A tryptophan, paired with a second one in a target loop, marks a binding site where hydrophobic side chains lie among acidic loops. The target is a Knr4/Smi1-like domain-containing protein from Streptomycetaceae, and the binder is a 76-residue minibinder. All structures and binding effects here come from computation, and none from laboratory measurement.

Target sequence: MTYTHDQRPTEATLDFLRSAFPPEWRESALGPEAVAEWERENGVVLPEPYRTFVAEISNGSGLGPAGDGGLQPLGRLPDTWPDLGSRQPGEPFPLEAAWPWEDDEGVDAEDPRIDAAFTKGSVVLGSEDGQSFWLLLTSGPRRGEVWMIADVGAIPVPGDDAWGFEEWVRRWHTGNDWWD

Starting binder: MSREERRRELVGKLKGYLLLVVAFLIMFDEFLKSEGELSPEEAEELRDEIIDNLEKAIKGAIKTAEKIREVDEEAQ

Each step mutates the reference, the best binder so far. Mutated positions belong to the binder, and the partners they touch belong to the target. Binder positions 53, 56 and 63 lie in helix 2, and the others discussed lie in helix 1.

Problem: Step 1 combines R3Y, G12S and A23S. R3 has no steady partner, G12 grazes target Q131, and A23 rests against I155. What happens?

Solution: The computed result is about level, so the starting binder remains the reference. The variant has no reliable pose from which to read contacts.

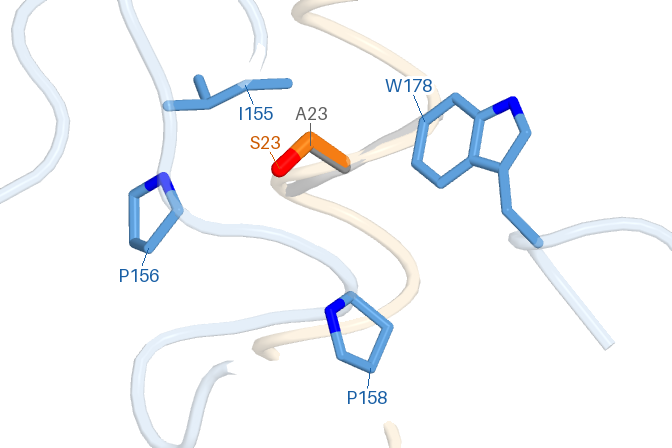
A23S near target I155, P158 and W178, with the old side chain gray, the new one orange and target residues blue. Each close-up shows one of several predicted models, with close polar atoms joined by dashes; the text counts only contacts that most of the models share.

Problem: Step 2 makes R8K and K56W. R8 brushes target Q131, while K56 lies against P100 and forms a salt bridge with D104. How does the pair fare?

Solution: It underperforms in silico, and its placement is uncertain. Tryptophan cannot form that salt bridge, which may explain the loss.

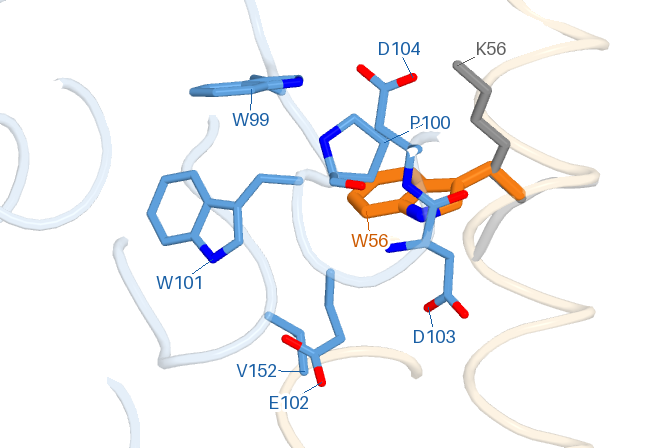
K56W overlaid on the earlier pose, near target P100, D103 and D104.

Problem: Step 3 makes L19Y and M27E. L19 touches target M148 and W178, and M27 touches P156 and G159. What do more polar replacements do?

Solution: The modelled interaction gets much stronger, and this becomes the reference. Y19 keeps both partners, adds E128 and S132, and hydrogen-bonds to D129. E27 only skims A98 and P158, while binder E30 gains contact with G159 and D160. Tyrosine plausibly suits this border between hydrophobic and polar surface, though neither mutation is tested alone.

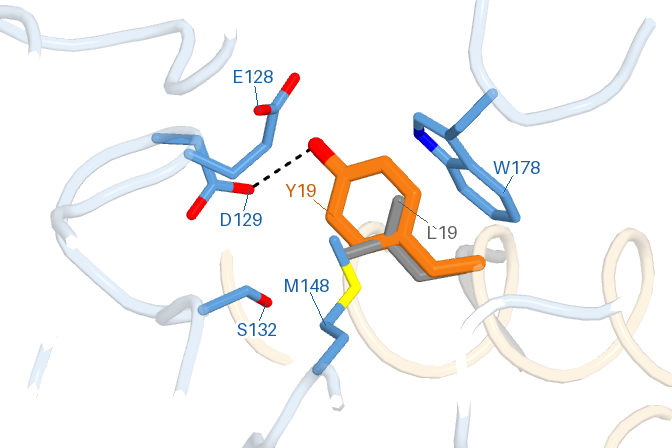
L19Y among target E128, D129, S132, M148 and W178.

Problem: Step 4 pairs I26Y with K56W. I26 sits against target P158 and W179; K56 contacts P100 and D103 and pairs with D104. What comes of adding aromatic rings?

Solution: The pair is computed to be strongly unfavorable, with no dependable pose. Crowding at 26 or the missing charge at 56 could be responsible.

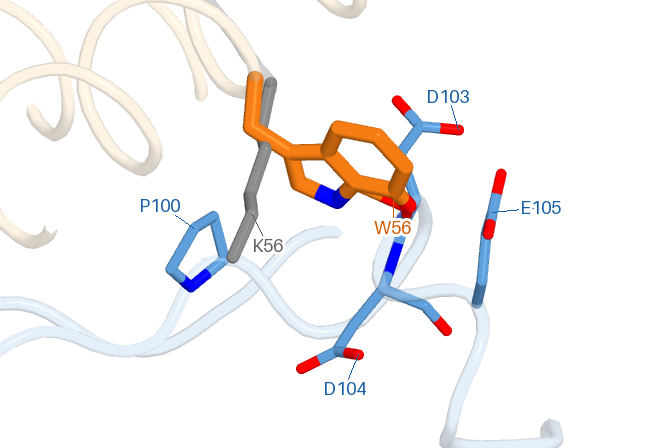
K56W beside target P100, D103, D104 and E105.

Problem: Step 5 makes E9L and A23K. E9 lightly touches target Q131, and A23 nestles against I155 and P158. Which way does the prediction move?

Solution: The variant is far less likely to bind, by the model, and its position is unresolved. Lysine may be too long and too charged for the space alanine occupies.

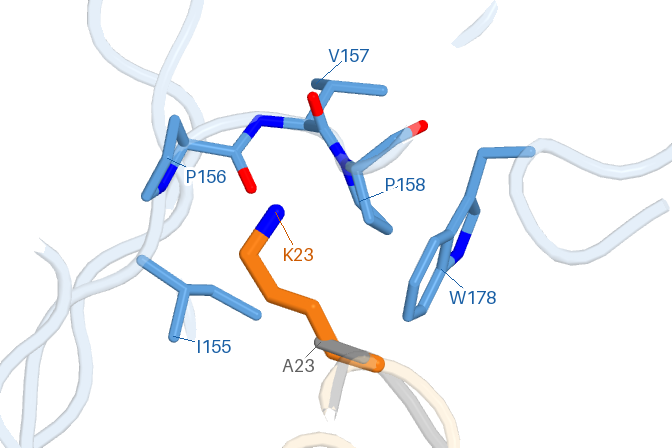
A23K overlaid on the earlier pose, near target I155, P158 and W178.

Problem: Step 6 makes Y19L and F24Y. Y19 reaches from target M148 and W178 to E128, D129 and S132, while F24 covers A98 and P100. Does it matter where the tyrosine sits?

Solution: The change is predicted to destabilize the complex greatly, and no trustworthy pose emerges. Leucine presumably gives up the polar contacts at 19, and the hydroxyl at 24 may be unwelcome on nonpolar surface.

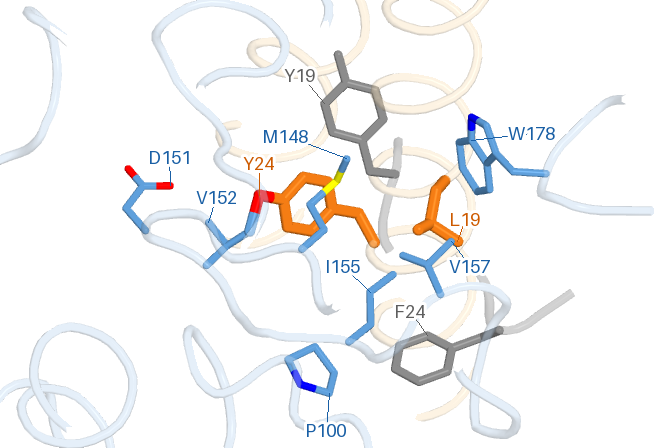
Y19L and F24Y with target P100, M148, I155 and W178.

Problem: Step 7 combines R8M, A23S and K63E. R8 has a backbone hydrogen bond with target Q131, A23 contacts I155 and P158, and K63 forms a salt bridge with D103. What is the net effect?

Solution: The trio outperforms in silico and becomes the reference. M8 retains the backbone bond, and S23 stays against I155 while hydrogen-bonding to the backbone of P158. Binder E27 replaces E30 against target D160. E63 now faces the like charge of D103, so the new serine bond is the more plausible source of the gain, although A23S brought no net gain in step 1's combination.

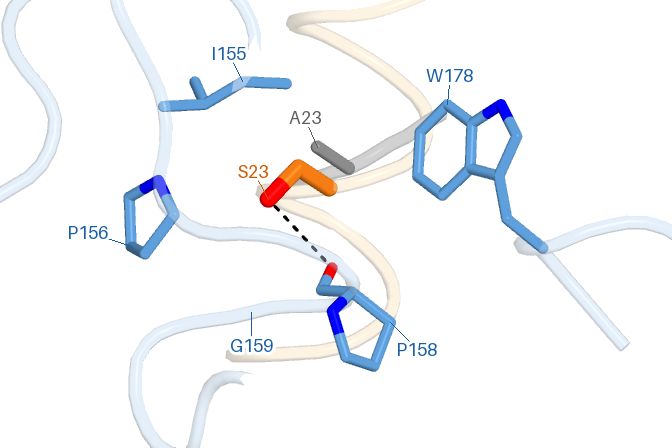
A23S beside target I155, P158, G159 and W178.

Problem: Step 8 makes G12A, K13S and Y17N. G12 grazes target Q131, K13 forms a salt bridge with E102, and Y17 hydrogen-bonds to D103; the latter two also touch V152. How does this set compare?

Solution: The modelled interaction gets much weaker, without a credible pose. Serine and asparagine are probably too short to cover V152 while reaching the acidic loop.

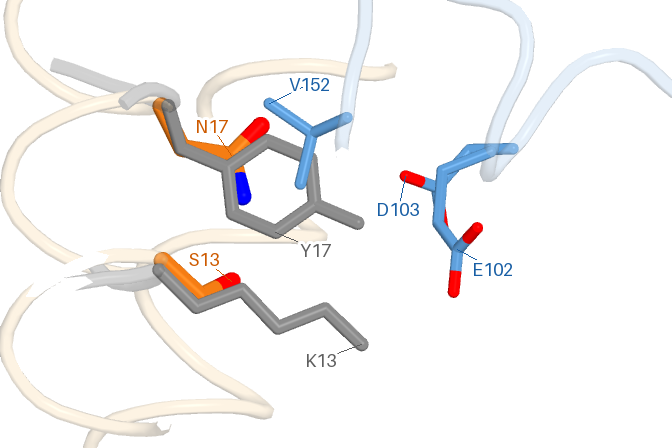
Y17N and K13S overlaid on the earlier pose, near target E102, D103 and V152.

Problem: Step 9 makes K15G, Y17R and L20I. K15 leans on target D129, Y17 engages D103 and V152, and L20 contacts P100, V152 and I155. What does the model say?

Solution: It finds the variant much less likely to bind and cannot place it firmly. Glycine may loosen the helix, arginine lacks the ring, and isoleucine branches differently; any of these could contribute.

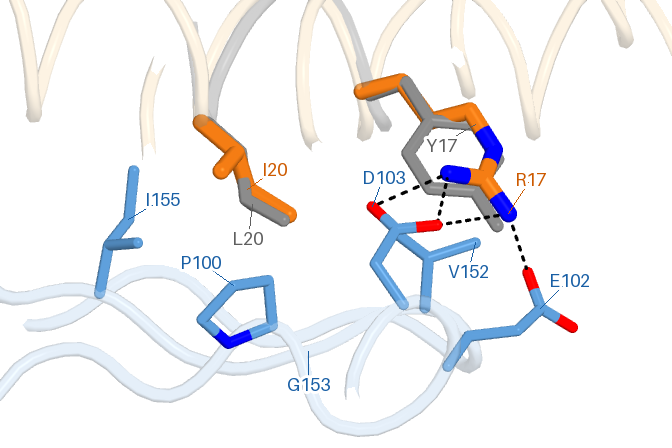
L20I and Y17R near target P100, D103, V152 and I155.

Problem: Step 10 introduces E9F, L20Y and I26W. E9 brushes target Q131, L20 fits among P100, V152 and I155, and I26 meets P158 and W179. What does extra bulk do?

Solution: The variant underperforms badly in silico, with no settled pose. The rings may overfill the spaces at 20 and 26.

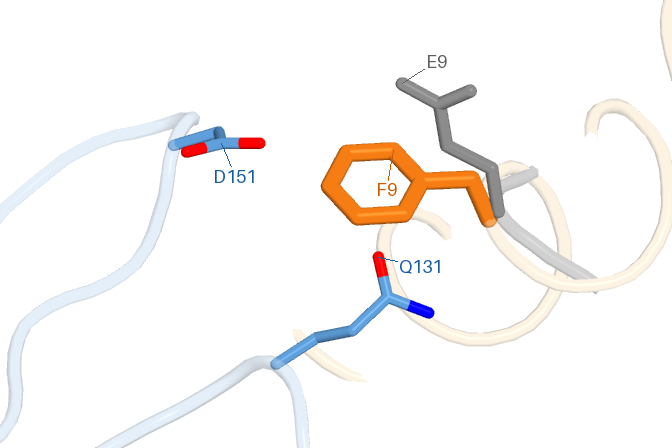
E9F overlaid on the earlier pose, near target Q131 and D151.

Problem: Step 11 makes K15R, Y19D and F24Y. K15 touches target D129, Y19 spans the patch from D129 to W178, and F24 contacts A98, P100 and I155. What follows?

Solution: The set is computed to be highly unfavorable, and its pose is unreliable. Aspartate probably fits poorly, since it removes the ring and brings negative charge toward target E128 and D129.

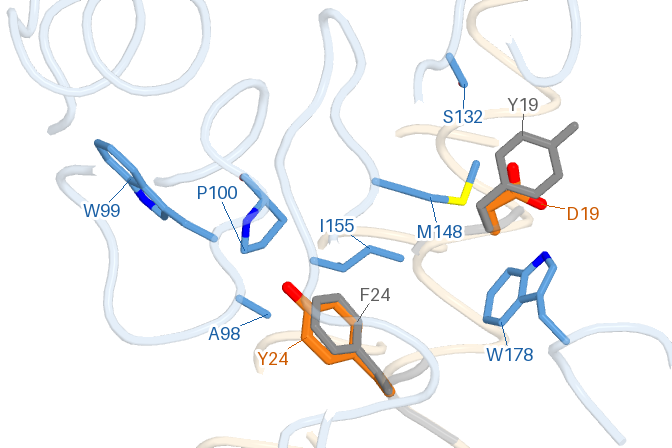
Y19D and F24Y overlaid on the earlier pose, near target A98, P100, M148 and W178.

Problem: Step 12 pairs G12S with K56W. G12 just reaches target Q131, and K56 holds its salt bridge with D104 beside P100 and D103. How does this combination do?

Solution: It is predicted to destabilize the complex severely, leaving the pose in doubt. G12S was part of the neutral step 1, so suspicion falls mainly on the loss of K56.

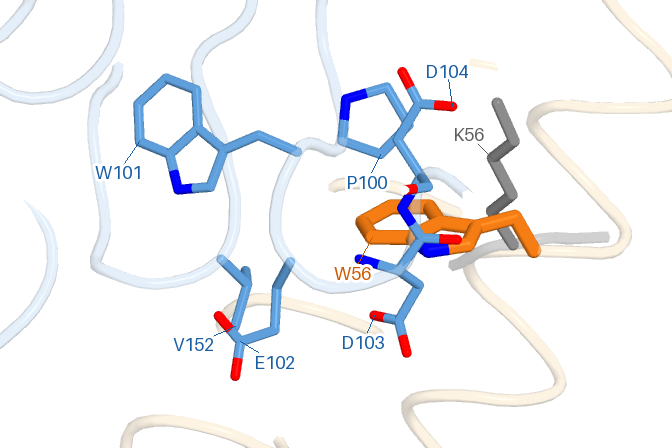
K56W overlaid on the earlier pose, near target P100, E102, D103 and D104.

Problem: Step 13 makes E9K and G16A. E9 skims target Q131, and G16 skims S132, A150 and V152. Do such lightly engaged positions matter?

Solution: The pair is computed to be favorable and becomes the reference. K9 lies against Q131 with a backbone hydrogen bond, A16 keeps the same faint contacts, and binder Y19 loses its bond to D129. Lysine may complement the acidic target, and alanine may steady the helix, but their shares cannot be separated.

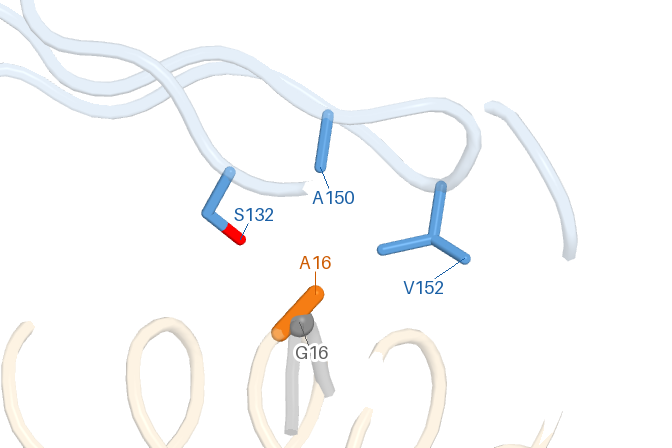
G16A facing target S132, A150 and V152.

Problem: Step 14 makes F24L and I26Y. F24 covers target A98, P100 and I155, and I26 touches P158. What happens when the ring moves along the helix?

Solution: The modelled interaction weakens sharply. L24 retains only A98. Y26 adds G159 and a hydrogen bond to the backbone of W179, but binder V22 loses W178, S23 loses its bond to P158, and E27 leaves G159. The new bond apparently cannot repay these losses.

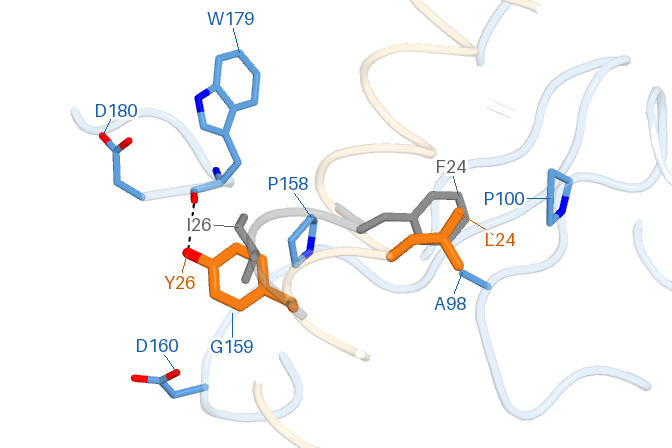
I26Y and F24L with target A98, P100, P158, G159 and W179.

Problem: Step 15 combines S23A, K56W and E63K. S23 touches target I155 and W178 and bonds to the P158 backbone, K56 pairs with D104, and E63 sits near the like-charged D103. How does the exchange come out?

Solution: The variant is far less likely to bind, by the model, and lacks a convincing pose. Any attraction restored at 63 seems outweighed by removing the serine hydroxyl, the charge at 56, or both.

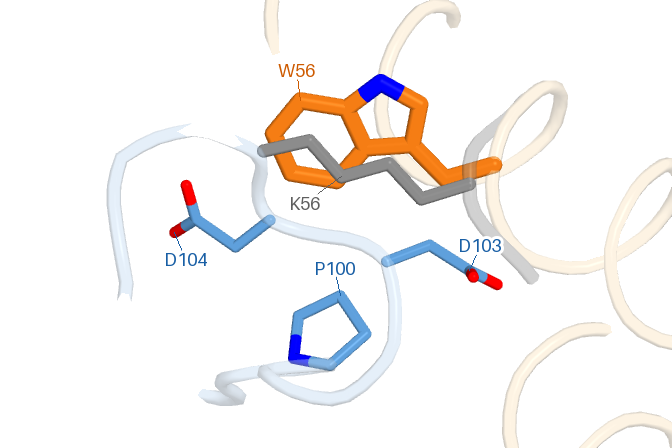
K56W next to target P100, D103 and D104.

Problem: Step 16 makes K15E, F24L and I26Y. K15 grazes target D129, F24 contacts A98, P100 and I155, and I26 meets P158. What is the result with a charge reversal included?

Solution: It underperforms heavily in silico. L24 and Y26 make the same contacts as in step 14, and E15 sits near the negative D129. Binder M8 loses its bond to Q131, and Y19 loses E128 and S132. Repulsion may contribute, but the other two mutations already did poorly without it.

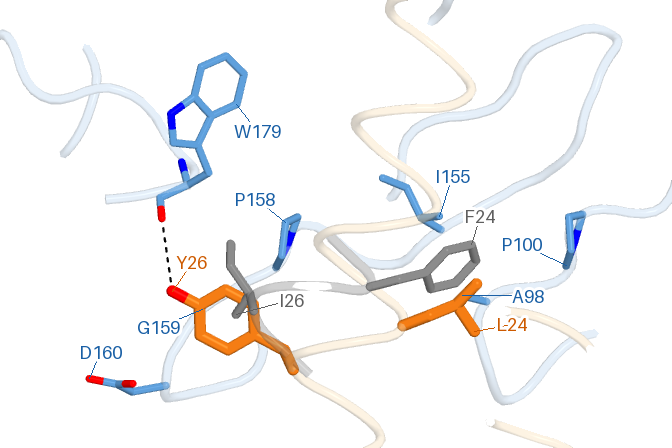
I26Y and F24L near target A98, P100, I155, P158 and W179.

The best design is the reference from step 13, carrying R8M, E9K, G16A, L19Y, A23S, M27E and K63E. It is far more likely to bind than the start, by the model, and its predicted interface is confident.

Final binder: MSREERRMKLVGKLKAYLYLVVSFLIEFDEFLKSEGELSPEEAEELRDEIIDNLEKAIKGAIETAEKIREVDEEAQ

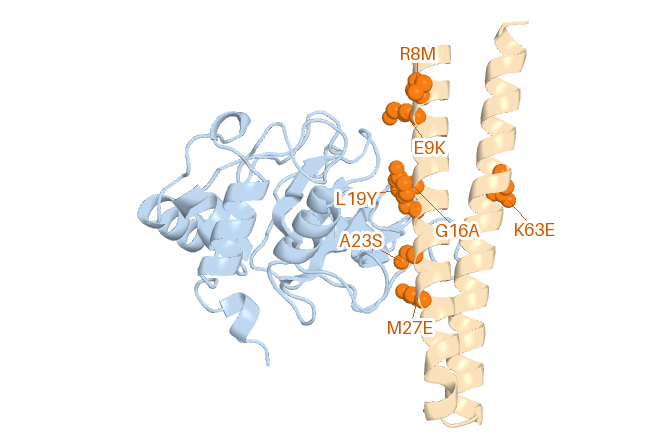
The final complex, with the target pale blue, the binder pale orange and side chains that differ from the start as orange spheres.

The predictions favor a helix 1 that fits the target's hydrophobic surface closely. On the binder, that means tyrosine at 19 across target M148, W178 and their polar rim, leucine at 20 and phenylalanine at 24 over P100 and I155, and compact aliphatic side chains at 22 and 26 by W178, W179 and P158. Small residues suit 16 and 23, where serine can bond to the P158 backbone.

Around this core, the predictions favor binder K13, Y17 and K56 facing target E102, D103 and D104, and K9 beside Q131. They disfavor combinations with tryptophan at 56, larger rings at 20 or 26, lysine at 23, acids at 15 or 19, or replacement of F24. Like charges are tolerated at binder 27 and 63. Because every step changes several residues, these preferences for single positions remain inferences.